The ribosome assembly RNA-binding protein YhbY posed a problem of mixed chemistry. On the largely helical site considered here, aliphatic side chains lay among lysines, glutamates and an aspartate, so a binder had to cover nonpolar surface while accommodating charges of both signs. No binding was measured: every structure and effect described came from a predictive model.

Target sequence: MITSKQRSFLKSLAHNLDPIVMIGKSGLTENIIKEMDICLETRELIKVKLQEGADLDPKETANIAAEKLGAEFVQAIGRKFVLYRYSKSQAKEGKQIVLPK

Starting antibody Fv: VH: EVQLVESGGGLVQPGGSLRLSCAASGFDIDDYWMSWVRQAPGKGLEWVATIRNGGGTKYYLDSVKGRFTISRDSSKNTLYLQMNSLRAEDTAVYYCAPTRLGAFQYWGQGTLVTVSS VL: DIQMTQSPSSLSASVGDRVTITCKASQNVQVFVAWYQQKPGKAPKTLIYLASSLQTGVPSRFSGSGSGTDFTLTISSLQPEDFATYFCLQGFSTSYTFGQGTKVEIK

Predicted starting complex, target first:
């Protein structure tokens, strides 16, 4: 679990991110979940957008996704949410997000 | 290669205690939710307990709450199940499994627990 | 708790037959269903996760489908080594629940 300080840091990093995963009317499909998994492994911090036709609560959806992907919920604002997951592959290349203590 | 080796099973009297271990190799248990699943002889599969990564939040089958404790030791890459106040209905083979995407990804060979007078 | 009702409880089939096993969830579990194969005296083996994703090393004759409440495991051409018991699992809830199992016997 990340601390409140670490969450605030991740929120500040996420401010300028564009959404790279879009959830449509079909919700958390197999393909969307696999897409999030890949994006978390390559980027560690991702922003996800629920499209207008997705009749889903953003915070509830974010918590389900975080749970299933072994990721941390960072925030939900409007129809967007942010997830974080440490990536060993990015860390091996020195590209990991370094969390504050 | 992923390997999971359960141990610590055996014969115990009702009311007794056992601690099961699951030694993992080929992956880091801190990257996954880790679970125990059991199977009574000739019966189906039953989830027992899960511990999430990072936070120590634990989930239990209702019938084992207060008697069983799931834990992990990250330095040994090992999952544990402390079983107290054992009952005959706890007799089963116990498997450990990394848990992700709502599924048990891999399974160990299991360790048999027999609770008998 | 979410109940998973598996059908049939058992079946007999010949080598080469198409076999279909179904699982019905008592509530919407989205795509969070997995399928397992277990042979006598062995640990379960993961076949399918996320309703339709084939686990690495599993033969392509196995396939899964469904979302929401109705899920299907299909073996397109039954082989002698497919004699086993099959279980579905819902993993939507953290109180994970299995179906009761389907025993597949070869005629």
């Amino acid at each position: 679990m990340i601390t409140s300080k670490q969450r605030s840091f991740l929120k500040s990093l996420a401010h300028n991110l564009d959404p790279i995963v879009m959830i449509g009317k079909s919700g958390l499909t197999e393909n969307i979940i696999k897409e999030m998994d890949i994006c978390l492994e390559t980027r560690e911090l991702i922003k996800v957008k629920l499209q207008e036709g997705a009749d889903l609560d953003p915070k509830e959806t974010a918590n389900i996704a975080a749970e299933k992907l072994g990721a941390e919920f960072v925030q939900a604002i409007g129809r967007k949410f942010v997830l974080y997951r440490y990536s060993k592959s990015q860390a091996k290349e020195g590209k990991q997000i370094v969390l504050p203590k | 290669e992923v390997q999971l080796v359960e141990s610590g099973g055996g014969l115990v009297q009702p009311g007794g205690s056992l601690r099961l271990s699951c030694a993992a190799s080929g992956f880091d248990i801190d990257d996954y939710w880790m679970s125990w699943v059991r199977q009574a002889p000739g019966k189906g599969l039953e989830w027992v307990a899960t511990i999430r990564n990072g936070g120590g939040t634990k989930y239990y089958l209702d019938s084992v709450k207060g008697r069983f404790t799931i834990s992990r030791d990250s330095s040994k890459n090992t999952l544990y199940l402390q079983m107290n106040s054992l009952r005959a209905e706890d007799t089963a083979v116990y498997y450990c499994a990394p848990t992700r995407l709502g599924a048990f990804q891999y399974w160990g060979q299991g360790t048999l627990v027999t609770v008998s007078s | 708790d979410i109940q998973m009702t598996q059908s049939p409880s058992s079946l007999s089939a010949s080598v080469g037959d198409r076999v279909t096993i179904t699982c019905k969830a008592s509530q919407n579990v989205q795509v969070f269903v997995a399928w397992y194969q277990q042979k006598p005296g062995k640990a379960p083996k993961t076949l399918i996760y996320l309703a339709s994703s084939l686990q690495t090393g599993v033969p392509s004759r196995f396939s899964g489908s469904g979302s929401g409440t109705d899920f299907t495991l299909t073996i397109s051409s039954l082989q002698p080594e497919d004699f086993a018991t099959y279980f579905c699992l819902q993993g939507f809830s953290t109180s994970y629940t299995f179906g009761q199992g389907t025993k597949v016997e070869i005629k």

Residues were numbered sequentially along each chain. The prefixes H: and L: mark the antibody's heavy and light chains, and target residues carry none. A script chose the substitutions, applying each set to the running best, initially the starting Fv.

## Design 1

H:G102->P + L:L50->F altered a CDR-H3 glycine that grazed K68 and a CDR-L2 leucine resting against E30, I33 and K34. Predicted affinity decreased sharply, and the pair was discarded. No reliable complex emerged; proline may have constrained the loop, or phenylalanine crowded the helix.

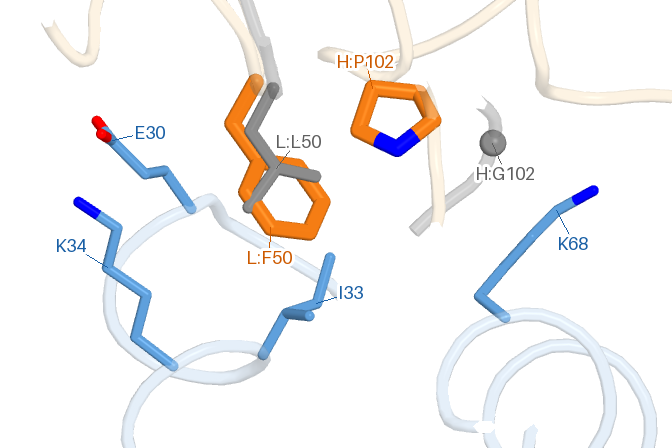
L:L50->F and H:G102->P overlaid on the earlier pose near E30, I33, K34 and K68, with old side chains gray, new ones orange and target residues blue. Here and below, any dashes link polar atoms that lie close in one sampled model; the description keeps to bonds found in a majority of the models.

## Design 2

In H:G55->E + H:L101->G + L:S52->W, H:G55 had only brushed M1, H:L101 had shared a backbone hydrogen bond with K68, and L:S52 had hydrogen-bonded to E30. The combination was predicted to be strongly deleterious. With the pose uncertain, a more flexible CDR-H3 and the loss of the serine hydroxyl were only possible explanations.

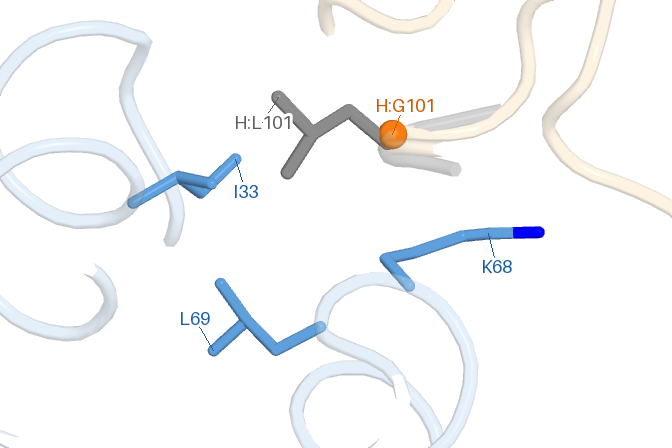
H:L101->G superimposed on the earlier pose, with I33, K68 and L69.

## Design 3

H:N53->Q + L:F92->L replaced a CDR-H2 asparagine hydrogen-bonded to the G70 backbone and a CDR-L3 phenylalanine that contacted I64 and, through its backbone, K68. The design ranked higher and became the running best. L:L92 kept both interactions, suggesting that a ring was unnecessary there, while H:Q53 lightly touched M1, G70 and A71. Elsewhere, H:R52 gained a salt bridge to E72 and H:R100 lost one to D37. Neither substitution could be credited alone.

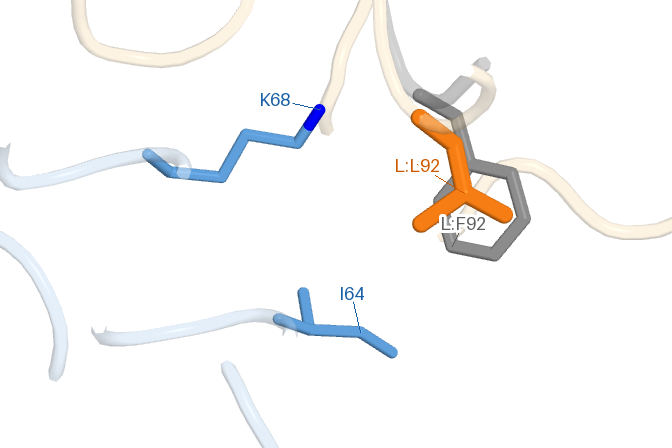
L:F92->L beside I64 and K68.

## Design 4

L:V31->K + L:S52->K exchanged a CDR-L1 valine lying against T29 and the serine bonded to E30. A large predicted loss followed, with no dependable pose. Although lysine could in principle pair with E30, two long cations may have fitted poorly where short side chains had sat.

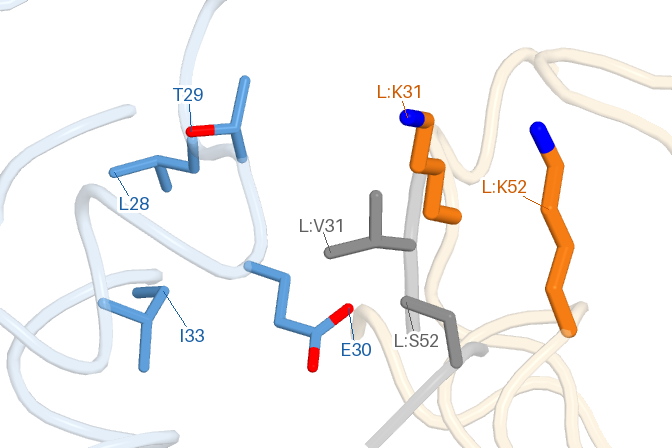
L:V31->K and L:S52->K with L28, T29, E30 and I33.

## Design 5

H:T99->I + L:Y96->R involved a CDR-H3 threonine without persistent target contact and a CDR-L3 tyrosine at the edge of E67. The pair was predicted to be neutral and was not retained. H:I99 stayed off the target, whereas L:R96 formed a salt bridge with E67 but also approached K68, so attraction and repulsion may have cancelled.

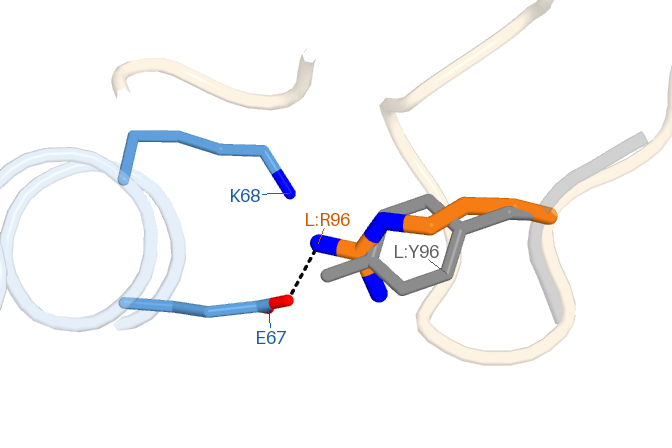
L:Y96->R next to E67 and K68.

## Design 6

Before H:R100->W + L:G91->W, the arginine lay against L69, near the like-charged R85, and the glycine's backbone hydrogen-bonded to K68. This design greatly underperformed in silico. H:W100 contacted L69 and R85, L:W91 kept its bond and added packing on K68, and H:R52 reached the A71 backbone. However, L:S53 lost its backbone bond to E30, hinting that the bulky rings had displaced the light chain.

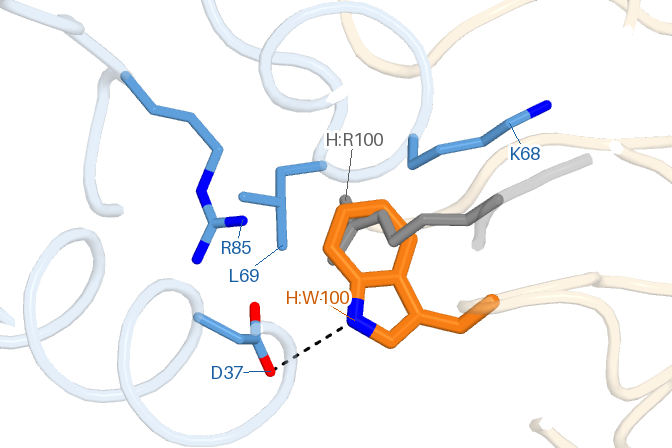
H:R100->W among D37, K68, L69 and R85.

## Design 7

L:Q30->F changed a CDR-L1 glutamine that only skimmed L28 and I64. Predicted affinity increased, and this design became the running best. The phenylalanine packed against L28, L56 and I64, probably covering a hydrophobic patch that the polar amide had left underused. In the heavy chain, H:D31 gained packing on K88 and the H:R100 salt bridge to D37 returned.

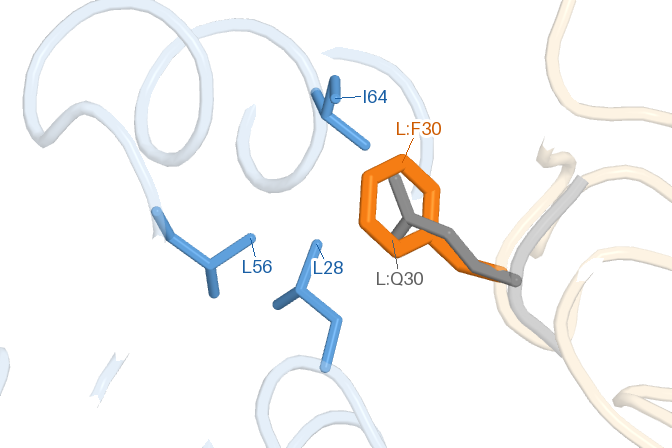
L:Q30->F with L28, L56 and I64.

## Design 8

H:R100->L + L:F32->I removed that salt-bridging arginine and a CDR-L1 ring spanning I33, I64 and K68. The result ranked far lower. H:L100 contacted only L69 and L:I32 only K68, although L:V31 gained contact with E30. Relief from the charge of R85 apparently did not offset losing the ion pair and the packing on both isoleucines.

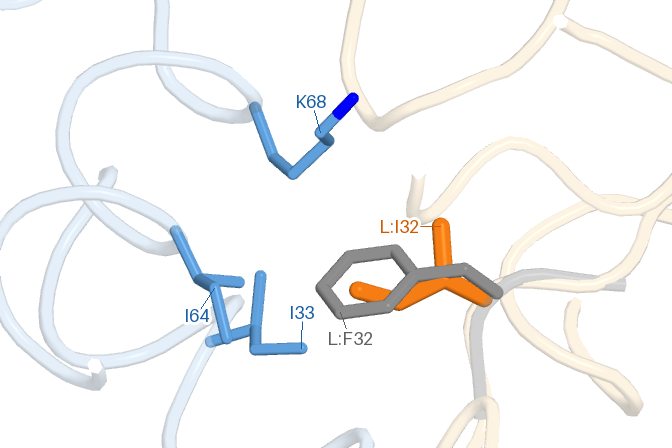
L:F32->I facing I33, I64 and K68.

## Design 9

L:S53->T + L:Y96->W acted on a CDR-L2 serine hydrogen-bonded to E30 and K34 and on the tyrosine, which now grazed K68. The outcome was a predicted loss. L:T53 preserved the bonds and added packing on K34, L:W96 made no lasting contact, and H:D31 lost its packing on K88. These small changes did not clearly explain the decline.

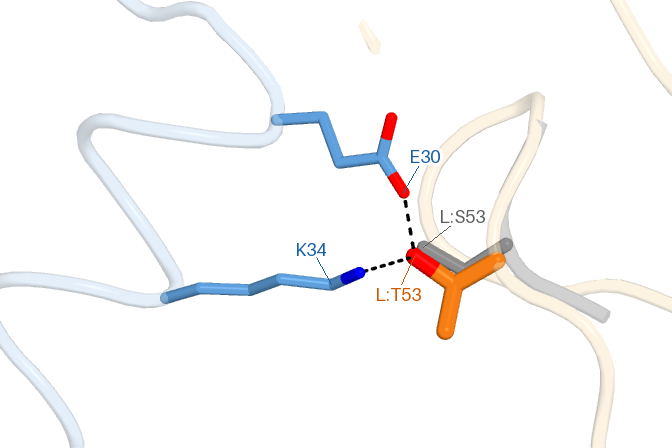
L:S53->T alongside E30 and K34.

## Design 10

H:L101->D + L:F32->Y revisited the leucine backbone-bonded to K68 and the ring across I33, I64 and K68. Predicted affinity decreased steeply, and the complex could not be modelled with confidence. Either a carboxylate or a hydroxyl might have been costly to bury near nonpolar target residues.

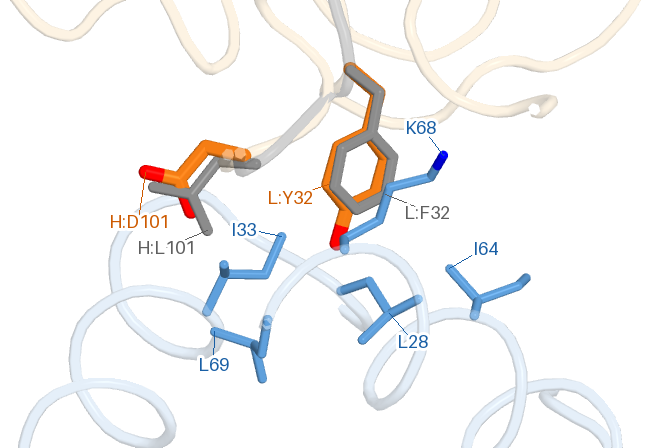
L:F32->Y and H:L101->D placed on the earlier pose, with L28, I33, I64, K68 and L69.

## Design 11

L:F30->D + L:S95->P replaced the phenylalanine on L28, L56 and I64, together with a CDR-L3 serine lacking stable target contact. The design ranked much lower. Neither new residue engaged the target. Aspartate was presumably ill suited to the hydrophobic patch, though proline may also have distorted its loop.

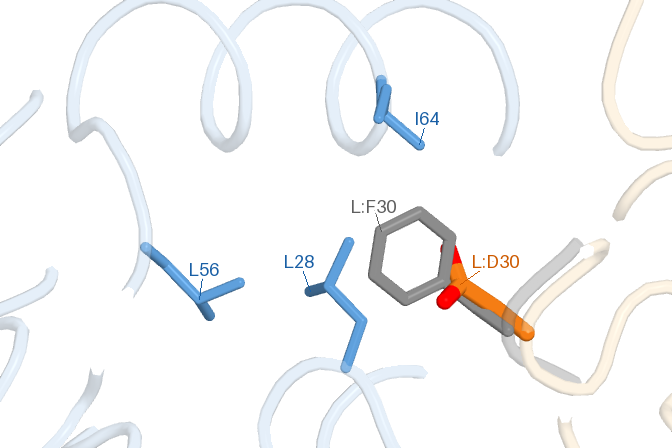
L:F30->D near L28, L56 and I64.

## Design 12

H:L101->I + L:Y49->L paired a change at the leucine bonded to K68 with one at a framework tyrosine lying against K34. Together they were predicted to be deleterious. H:I101 kept the backbone bond and added contact with L69, but L:L49 no longer engaged the target and H:Q53 lost its packing on G70. The shorter leucine perhaps could not reach the aliphatic stem of K34.

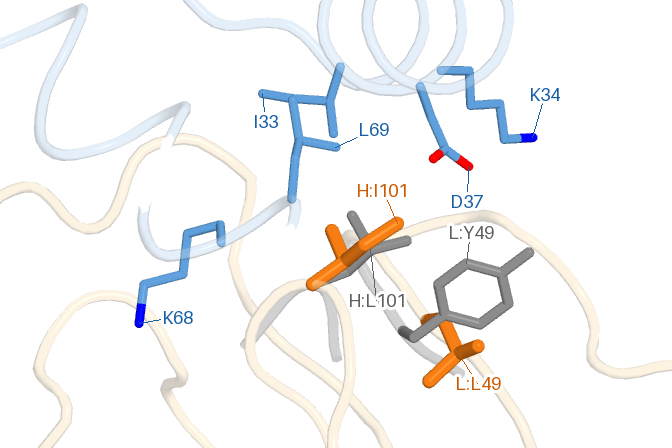
H:L101->I and L:Y49->L with I33, K34, D37, K68 and L69.

## Design 13

In L:L50->E + L:T94->S, the leucine had covered E30, I33 and K34, while the CDR-L3 threonine had marginally contacted E67. The variant underperformed badly in silico and yielded no trustworthy pose. Glutamate would have placed a charge against I33 and beside E30, a plausible but unisolated cause.

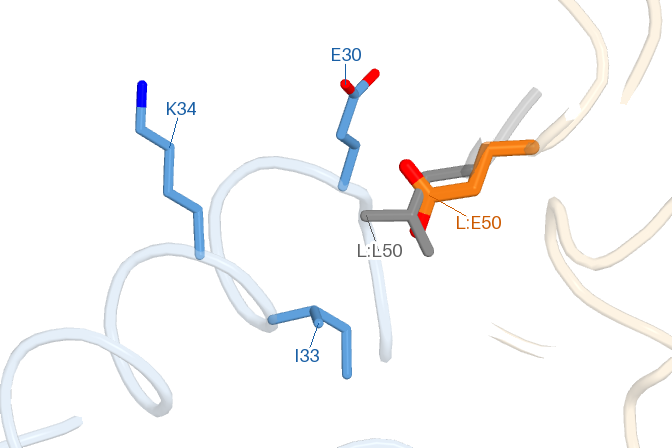
L:L50->E beside E30, I33 and K34.

## Design 14

H:G102->E + L:G91->D substituted two glycines near K68, the first grazing it and the second bonded to it through the backbone. The predicted loss was large. Neither acid formed a salt bridge with the lysine, although L:D91 kept the backbone bond. H:L101 traded its bond to K68 for packing on I33 and D37, H:Q53 lost its packing on G70, and L:S53 lost its backbone bond to E30. The rearrangement suggested little room for side chains around K68.

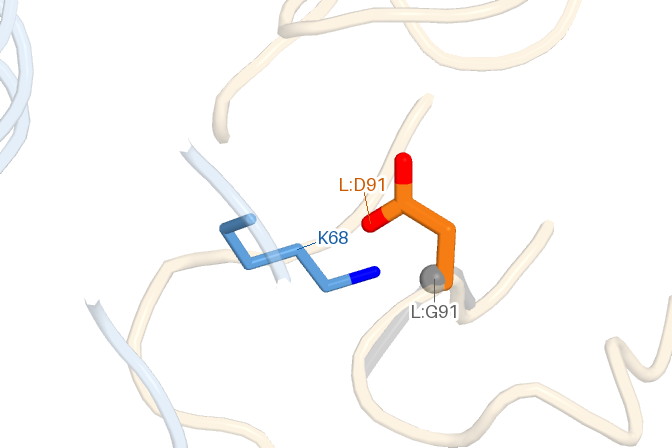
L:G91->D next to K68.

## Design 15

H:G55->S + H:T99->G + L:S95->Q changed three residues, in CDR-H2, CDR-H3 and CDR-L3, with no consistent target contact. The combination was predicted to be beneficial and became the running best. Only H:S55 touched the target, lightly, at M1 and E72. H:R52, however, gained a salt bridge with E67, a hydrogen bond to the A66 backbone and packing on G70, while L:S53 lost its backbone bond to E30. The benefit was probably indirect, through loop positioning, and could not be assigned to one substitution.

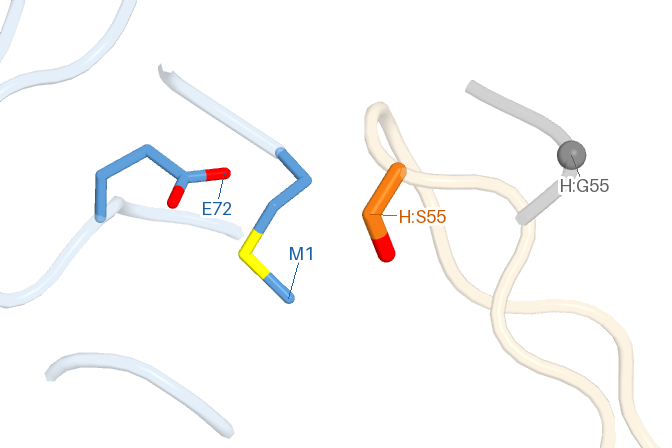
H:G55->S near M1 and E72, with the old binder overlaid on the new pose.

## The resulting interface

Design 15 was the best overall, ranking far higher than the starting Fv with a confidently predicted interface. It carried H:N53->Q + H:G55->S + H:T99->G + L:Q30->F + L:F92->L + L:S95->Q.

Final Fv: VH: EVQLVESGGGLVQPGGSLRLSCAASGFDIDDYWMSWVRQAPGKGLEWVATIRQGSGTKYYLDSVKGRFTISRDSSKNTLYLQMNSLRAEDTAVYYCAPGRLGAFQYWGQGTLVTVSS VL: DIQMTQSPSSLSASVGDRVTITCKASQNVFVFVAWYQQKPGKAPKTLIYLASSLQTGVPSRFSGSGSGTDFTLTISSLQPEDFATYFCLQGLSTQYTFGQGTKVEIK

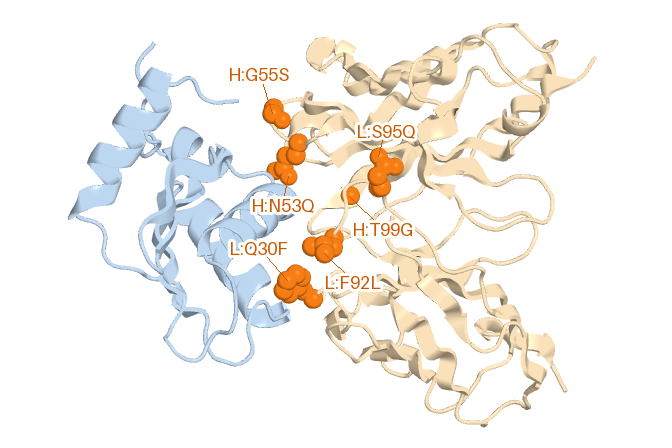
The final complex, with the target pale blue, the binder pale orange and side chains differing from the start as orange spheres.

The predictions favored hydrophobic light-chain residues over the target's aliphatic surface. The clearest case, and the only substitution tested alone, was L:F30 on L28, L56 and I64. Beside it, L:F32 spanned I33, I64 and K68, L:L92 covered I64, and L:L50 and L:Y49 lay along the helix bearing K34. The small hydroxyl side chains of L:S52 and L:S53 bonded to E30, the latter also to K34, while K68 was held by the backbones of L:G91 and L:L92.

The heavy chain supplied complementary charge: acids at H:D28 and H:D31 for K88, H:R100 for D37, and H:R52 for E67, which H:W33 and H:Y59 also contacted. With the caveat that these changes came in combinations, the predictions disfavored acids on the hydrophobic patches, replacement of the glycines L:G91 and H:G102, long or bulky residues at L:S52, and removal of the H:R100 charge or the L:Y49 ring.